# Reshaping a minibinder against a helix-turn-helix regulator

The starting design is an 89-residue helical minibinder that sits against a helix-turn-helix transcriptional regulator from Acetobacteraceae. All structures and outcomes here are computed predictions, with no experimental measurement behind them.

Target: MSPVSLLSIREVASRVGLSSGYLRKLVIAQKFPAPSHRFGPRAVRWLDSDLEAWLKKNASKRGGPKDDERNKE

Starting binder: MAERIRRFLERKRRKVEEILRGDDENKEEELERIQDDLLAMFARVRSALESGGDAEEARELFRELERFFDLVEEAVERIREERRRRELQ

Co-folded model of the target and the binder:
Amino acid sequence: MSPVSLLSIREVASRVGLSSGYLRKLVIAQKFPAPSHRFGPRAVRWLDSDLEAWLKKNASKRGGPKDDERNKE
Amino acid sequence: MAERIRRFLERKRRKVEEILRGDDENKEEELERIQDDLLAMFARVRSALESGGDAEEARELFRELERFFDLVEEAVERIREERRRRELQ
């Protein structure tokens, strides 16, 4: 049984290169995905898949992944 | 309901006043906890809207949450600026 990958605000902020404080501001201003889970009154979490989808939409110009063997030649 | 969330905001306003009145070295951390509480409430309002809640009510609550969040953020920034000034002395 695989656990769902849930990210804390510190983990999300690290992935997008922002401070946690700035990330909170973006969420409240509705300029970043809202947390999908809440574990207690101040513990919010994001699904890893939701963050990944958002990142791809906003940063799809990165180089291709290495697990594609088209460079095998 | 909106009334429940306004009571929540009143409690948090009192907590912010209490934090700012004190001289605790953990002021910034305590204010950040308030911001986490606001974020959790934001997520709650968002979930209610997605479940078919009143869109106009949700919009008003989002504005109230953002306004209070900004007030807390201003307090956090003042504490950070004061710390920076002390380091330059």

The binder's Leu39 and Phe42 (helix 2) and Glu66 and Phe69 (helix 3) surround the target's Ile28. Nearby, binder Asp36 and Asp37 form salt bridges with target Arg24 and Arg42, respectively. Each design is made from, and compared with, the baseline: the best binder so far.

## Asp36Asn, Arg44Gln, Glu66Tyr and Glu73Ala

Do these mutations make a better or a worse binder?

Result: A far worse one is predicted.

No reliable binding pose emerges. Binder Asn36 lacks the charge that paired with target Arg24, and Tyr66 adds bulk beside target Ile28. Either could contribute.

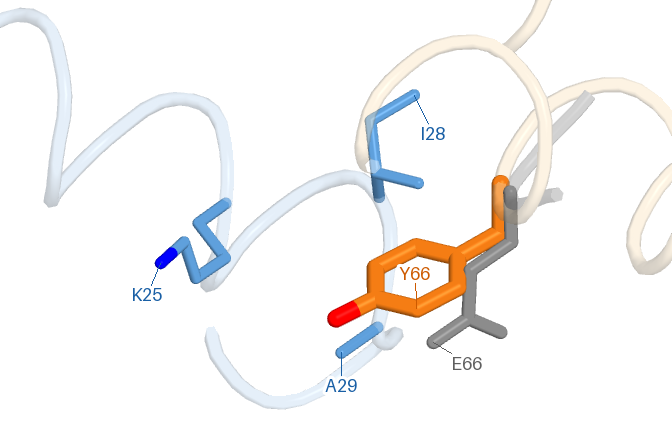
Glu66Tyr overlaid on the baseline pose near target Lys25, Ile28 and Ala29, with the old side chain gray, the new one orange and target residues blue. These views use one predicted model apiece and draw its polar contacts as dashes; only those that persist from model to model count as bonds in the text.

## Phe62Asn

Does this variant enhance binding?

Result: No, predicted binding drops sharply.

Binder Phe62, in helix 3, only grazes target Gln30, so contacts do not explain why the model can no longer place the binder. The ring may support the binder's own fold.

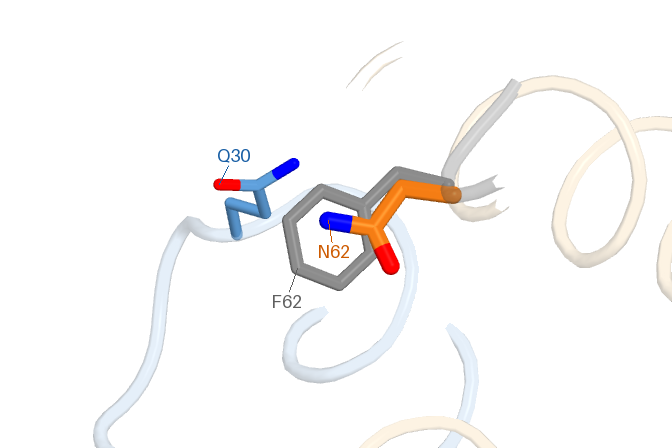
Phe62Asn overlaid on the baseline pose near target Gln30.

## Glu32Phe, Leu38His, Leu39Met and Arg46Ala

How do these helix 2 mutations change engagement with the target?

Result: They greatly weaken modelled engagement.

The pose becomes uncertain. Binder Leu39 rests on target Val27, Ile28 and Val44 in the baseline, while the other three residues are peripheral. No single cause can be isolated.

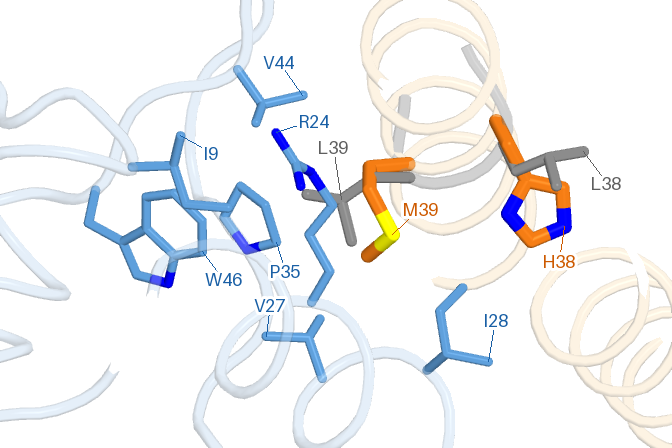
Leu39Met and Leu38His overlaid on the baseline pose near target Val27, Ile28 and Val44.

## Leu39Phe, Phe42Ile, Glu66Ile and Glu73Phe

Do these mutations strengthen binding?

Result: Yes, predicted binding is stronger, and all four join the baseline.

The pose shifts. Binder Phe39 covers target Arg24, Val27, Ile28 and Pro35, while Ile42 and Ile66 meet target Ile28. Phe73 lies against target Gly21, Tyr22 and Lys25, where glutamate had no lasting contact.

Binder Ala43 leaves target Pro35, but Asp70 now pairs with target Lys25, and Arg46 hydrogen-bonds to target Ile28's backbone and rests on Gln30. Better nonpolar coverage of the target helix plausibly helps, though the mutations share the credit.

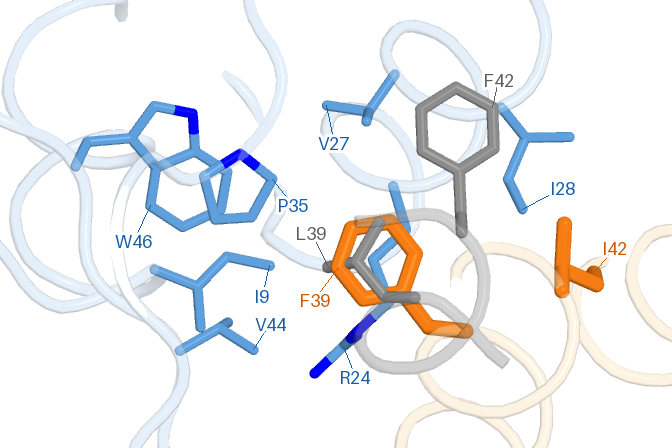
Leu39Phe and Phe42Ile near target Arg24, Val27, Ile28 and Pro35.

## Arg33Tyr, Asp36Gln, Ile42Gly and Phe69Val

Does this set tighten the binder's hold?

Result: No, the predicted hold is much weaker.

No dependable pose remains. Binder Gly42 and Val69 remove bulk around target Ile28, and Gln36 cannot form a salt bridge with target Arg24. Glycine also tends to destabilize helices.

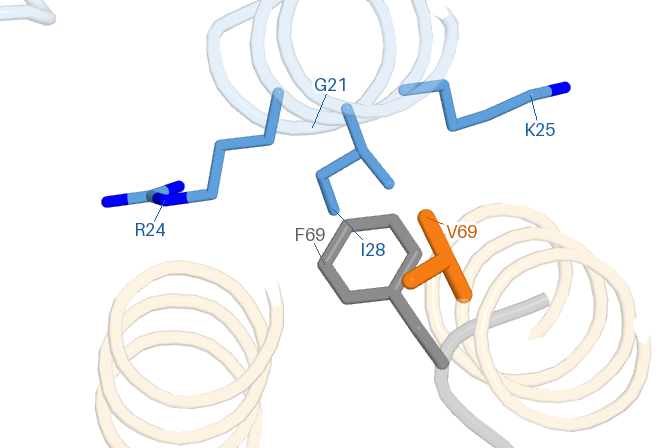
Phe69Val near target Arg24, Lys25 and Ile28.

## Ile5Val, Gln35Glu, Arg46Lys and Ser51Thr

Is the binder better or worse with these mutations?

Result: Far worse, by prediction.

The changes look mild, yet the model cannot settle on a pose. Of the four original residues, only binder Arg46 makes substantial target contact. Lysine keeps its charge but may not reproduce its hydrogen bond to target Ile28's backbone.

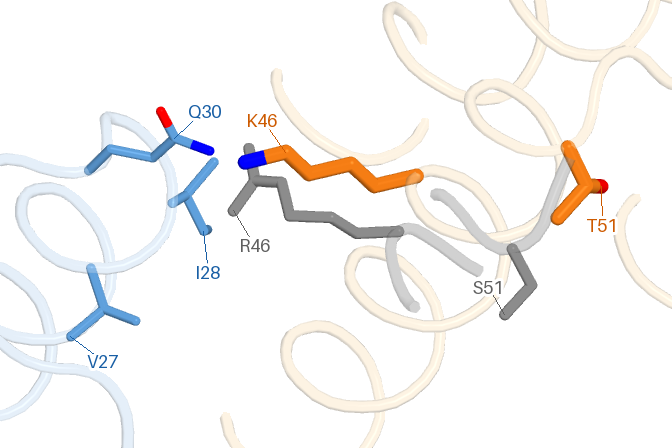
Arg46Lys and Ser51Thr near target Val27, Ile28 and Gln30.

## Arg33Ala, Asp36Thr, Arg46Ile and Phe69Trp

Does this combination enhance binding?

Result: No, it greatly reduces computed binding.

The pose is again unresolved. Binder Thr36 gives up the charge facing target Arg24, Ile46 has no side-chain hydrogen-bond donor, and Trp69 may crowd the target helix.

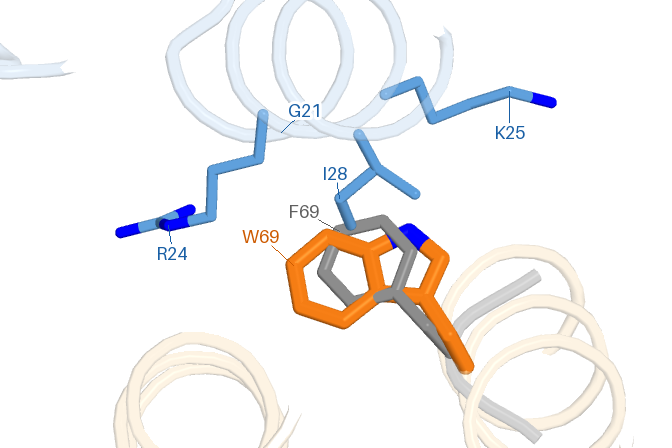
Phe69Trp overlaid on the baseline pose near target Arg24, Lys25 and Ile28.

## Gln35Arg, Asp37Glu, Asp70Glu and Phe73Ala

What do these mutations do to engagement?

Result: They weaken predicted engagement considerably.

Binder Arg35 brings positive charge beside target Arg24. Glu37 touches target Pro41 and Arg42 without aspartate's salt bridge, while Glu70 and Ala73 lose steady contact. Binder Arg46's backbone bond also goes. Extra packing by Phe39 against target Val44 and Trp46 apparently cannot compensate.

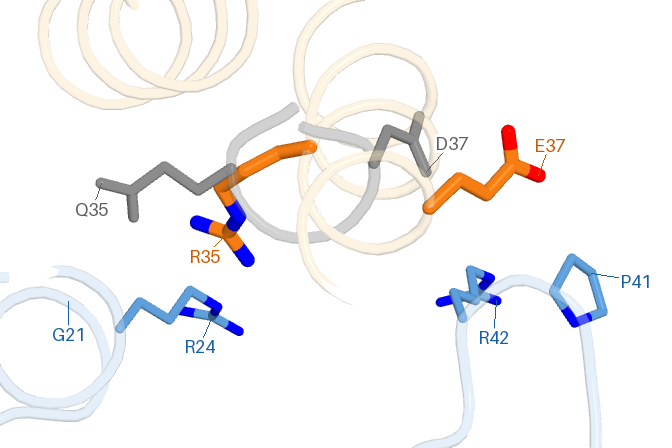
Asp37Glu and Gln35Arg near target Arg24, Pro41 and Arg42.

## Asp37Glu, Ala40Lys, Phe69Tyr and Phe73Tyr

Does this set strengthen binding?

Result: No, predicted binding gets weaker.

In a shifted pose, binder Tyr69 keeps its packing and hydrogen-bonds to target Gly21's backbone. However, Tyr73 loses target Lys25, Glu37 loses target Arg42, and Lys40 trades packing on target Pro41 for a glancing contact with Arg42. The losses seem to outweigh the new bond.

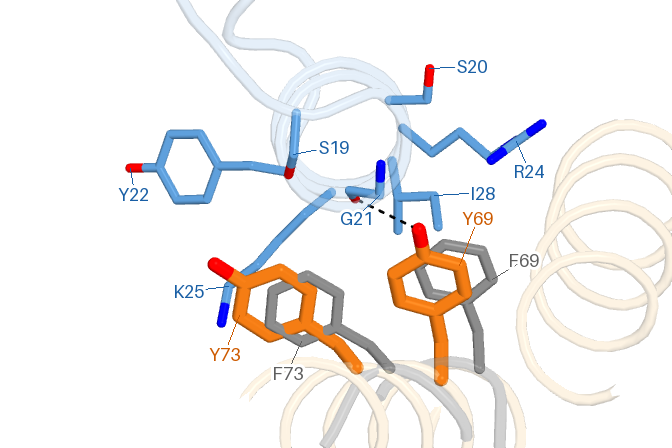
Phe69Tyr and Phe73Tyr near target Gly21, Tyr22, Lys25 and Ile28.

## Phe69Ile

Does isoleucine here improve the binder's grip?

Result: No, the modelled grip is far weaker.

Binder Phe69 spans target Arg24, Lys25 and Ile28, and replacing it alone leaves no trustworthy pose. Being hydrophobic is apparently insufficient: the ring's reach and flat shape probably matter.

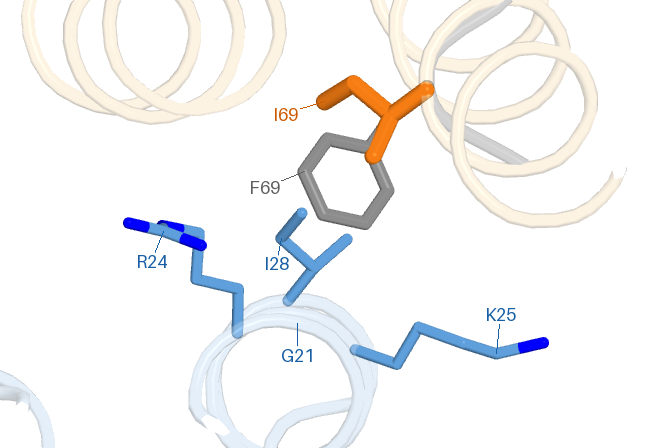
Phe69Ile overlaid on the baseline pose near target Arg24, Lys25 and Ile28.

## Arg33His

Does this mutation make a better or a worse binder?

Result: Neither; the prediction stays comparable, and the baseline stands.

Binder Arg33, in helix 2, sits near the like-charged target Arg42, and histidine packs against that residue instead. The apparent repulsion may cost little.

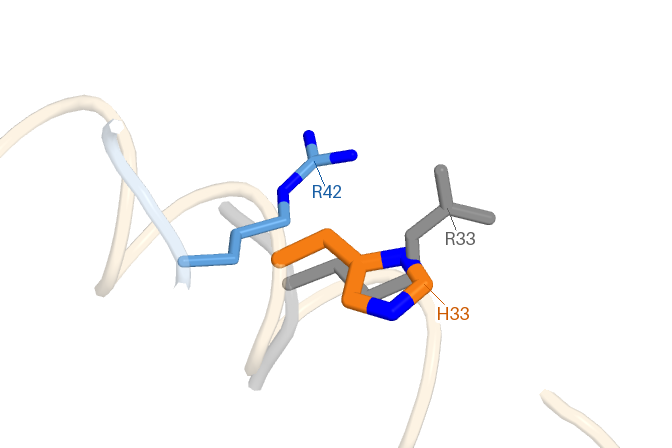
Arg33His beside target Arg42.

## Phe73Asn

Does this variant enhance binding?

Result: No, predicted binding falls steeply.

Binder Phe73 covers target Gly21, Tyr22 and Lys25, whereas the small, polar asparagine just brushes Gly21. This single change suggests that the baseline relies on the ring's packing.

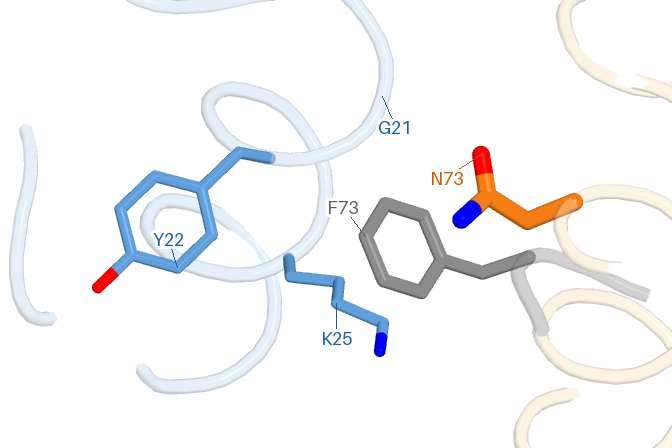
Phe73Asn near target Gly21, Tyr22 and Lys25.

## Arg46Asn

How does this mutation change engagement?

Result: It greatly weakens computed engagement.

The model finds no convincing pose. Asparagine can donate hydrogen bonds, but is probably too short to reach target Ile28's backbone and lie along Gln30 as binder Arg46 does.

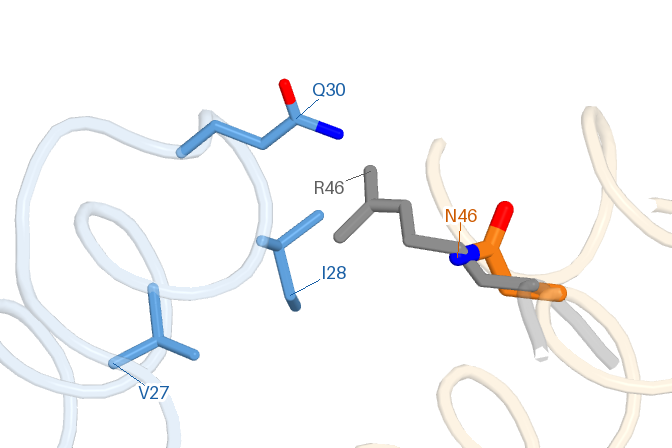
Arg46Asn near target Val27, Ile28 and Gln30.

## Asp36Met, Ile42Val, Ala43Arg and Glu50Arg

Do these mutations strengthen binding?

Result: No, binding is predicted to weaken.

Binder Met36 lies against target Arg24 and Arg42 without a salt bridge. Val42 keeps target Ile28, but Ile66 loses it. Arg43 reaches target Pro35, Gln35 hydrogen-bonds to target Arg24, and Arg50 has no stable contact. Added positive charge may suit this basic surface poorly.

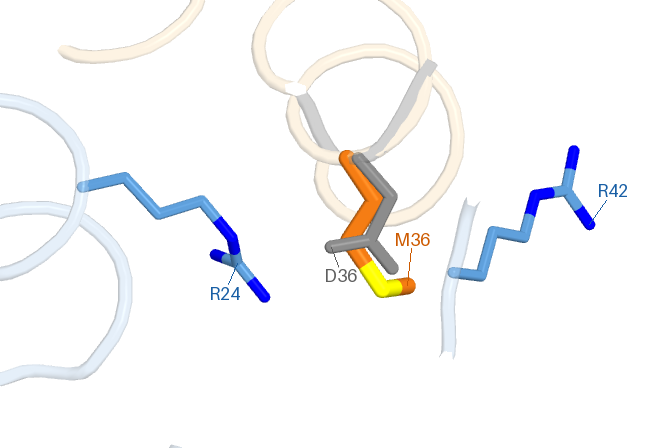
Asp36Met near target Arg24 and Arg42, with the baseline binder overlaid on the new pose.

## Arg33Gln, Gln35Met, Ala40Lys and Asp70Glu

Does this combination tighten the binder's hold?

Result: No, the predicted hold is far weaker.

The binder cannot be placed reliably. Its Lys40 brings positive charge toward target Arg42, and Glu70 may miss target Lys25, as it did earlier. Neither is tested alone.

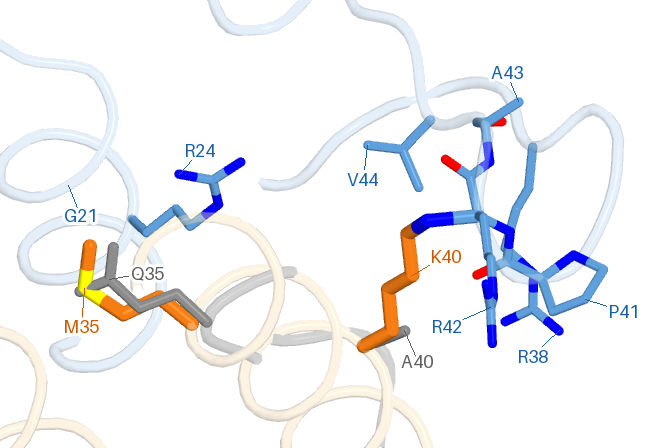
Ala40Lys and Gln35Met near target Arg24, Pro41 and Arg42.

## Asp36Glu

Is the binder better or worse with glutamate here?

Result: Better, by prediction, and Glu36 joins the baseline.

Binder Asp36 forms a salt bridge with target Arg24 and packs against Arg42. Glutamate keeps both contacts and adds a salt bridge to Arg42, probably because the extra carbon brings both arginines within reach.

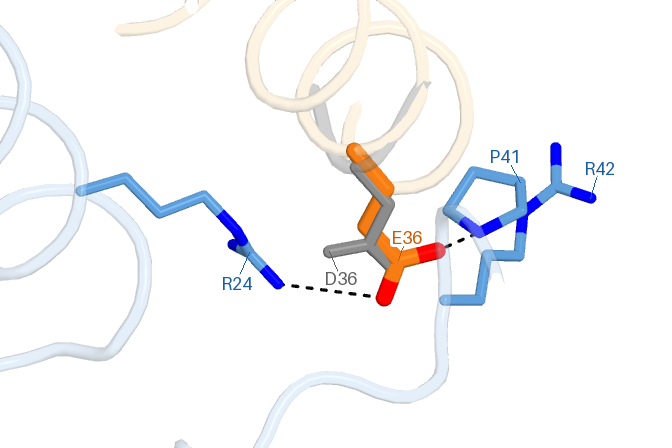
Asp36Glu near target Arg24, Pro41 and Arg42.

## Arg33Leu, Glu36Gln, Arg46Gln and Asp70Ser

Does this variant enhance binding?

Result: No, modelled binding is greatly reduced.

No credible pose survives. Binder Gln36 and Ser70 remove the charges paired with target Arg24, Arg42 and Lys25, while Gln46 shortens the side chain that reaches target Ile28's backbone.

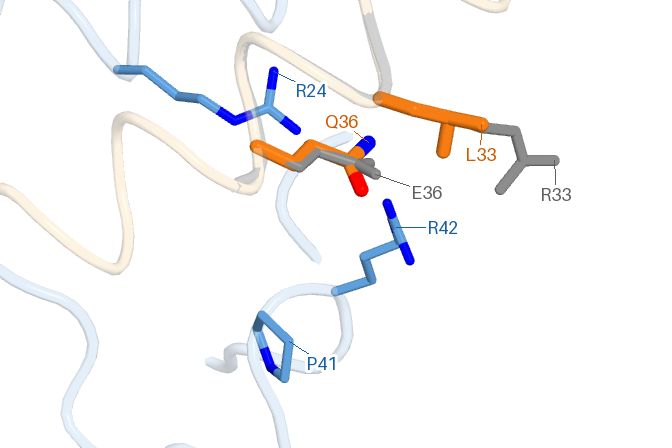
Glu36Gln and Arg33Leu overlaid on the baseline pose near target Arg24 and Arg42.

## Gln35Glu, Ala40Leu, Ala43Leu and Arg44Glu

How do these mutations change engagement?

Result: They strengthen predicted engagement, and all four are kept.

Binder Glu35 forms a salt bridge with target Arg24, while Glu36 loses its salt bridges but packs against target Arg24 and Arg42. Leu40 contacts target Arg42 and Val44 in place of Pro41. Leu43 reaches target Pro35, which Phe39 leaves. Glu44 has no steady contact, but may improve the overall charge match.

Gln35Glu also appears in a far worse design above, a reminder that grouped outcomes say little about any one mutation.

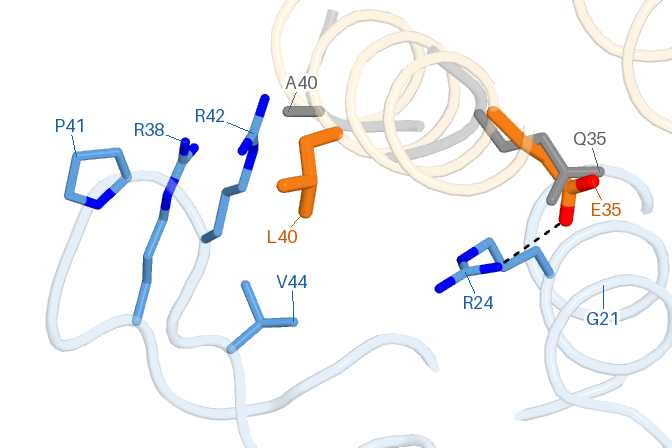
Ala40Leu and Gln35Glu near target Arg24, Arg42 and Val44.

## The final design

That last design is the best overall, predicted to bind far better than the start and with a confidently modelled interface. It carries Gln35Glu, Asp36Glu, Leu39Phe, Ala40Leu, Phe42Ile, Ala43Leu, Arg44Glu, Glu66Ile and Glu73Phe.

Final binder: MAERIRRFLERKRRKVEEILRGDDENKEEELERIEEDLFLMILEVRSALESGGDAEEARELFRELIRFFDLVFEAVERIREERRRRELQ

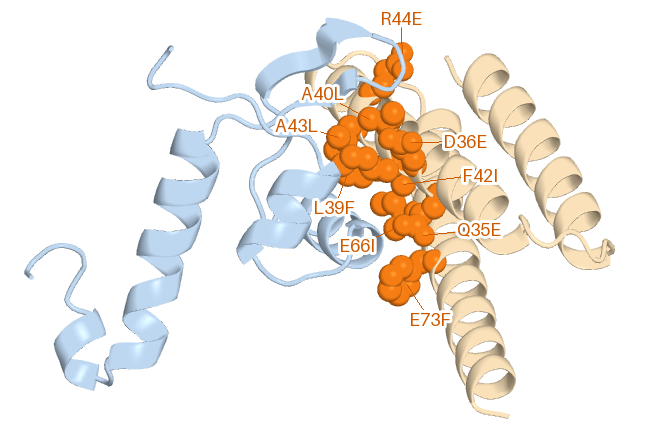
The final complex, with the target pale blue, the binder pale orange and side chains that differ from the start as orange spheres.

## What this target wants

The predictions favor nonpolar coverage of the target surface from Gly21 to Ile28, using phenylalanine at binder positions 39, 69 and 73 and isoleucine at 42 and 66. Leucines at 40 and 43 extend it toward target Val44 and Pro35. Single mutations support Phe69 and Phe73; the others are supported only in groups.

Around that patch, the predictions favor acids facing target Arg24, Arg42 and Lys25: binder Glu35, Glu36, Asp37 and Asp70. Length seems to matter, since glutamate helps at 36 but appears only in worse designs at 37 and 70. Binder Arg46, which reaches target Ile28's backbone, is best retained, as every design replacing it loses a reliable pose.

The predictions argue against shrinking the rings at binder positions 69 and 73 or making Phe62 polar. More tentatively, they also disfavor neutralizing the interface acids or adding positive charge near the target's arginines.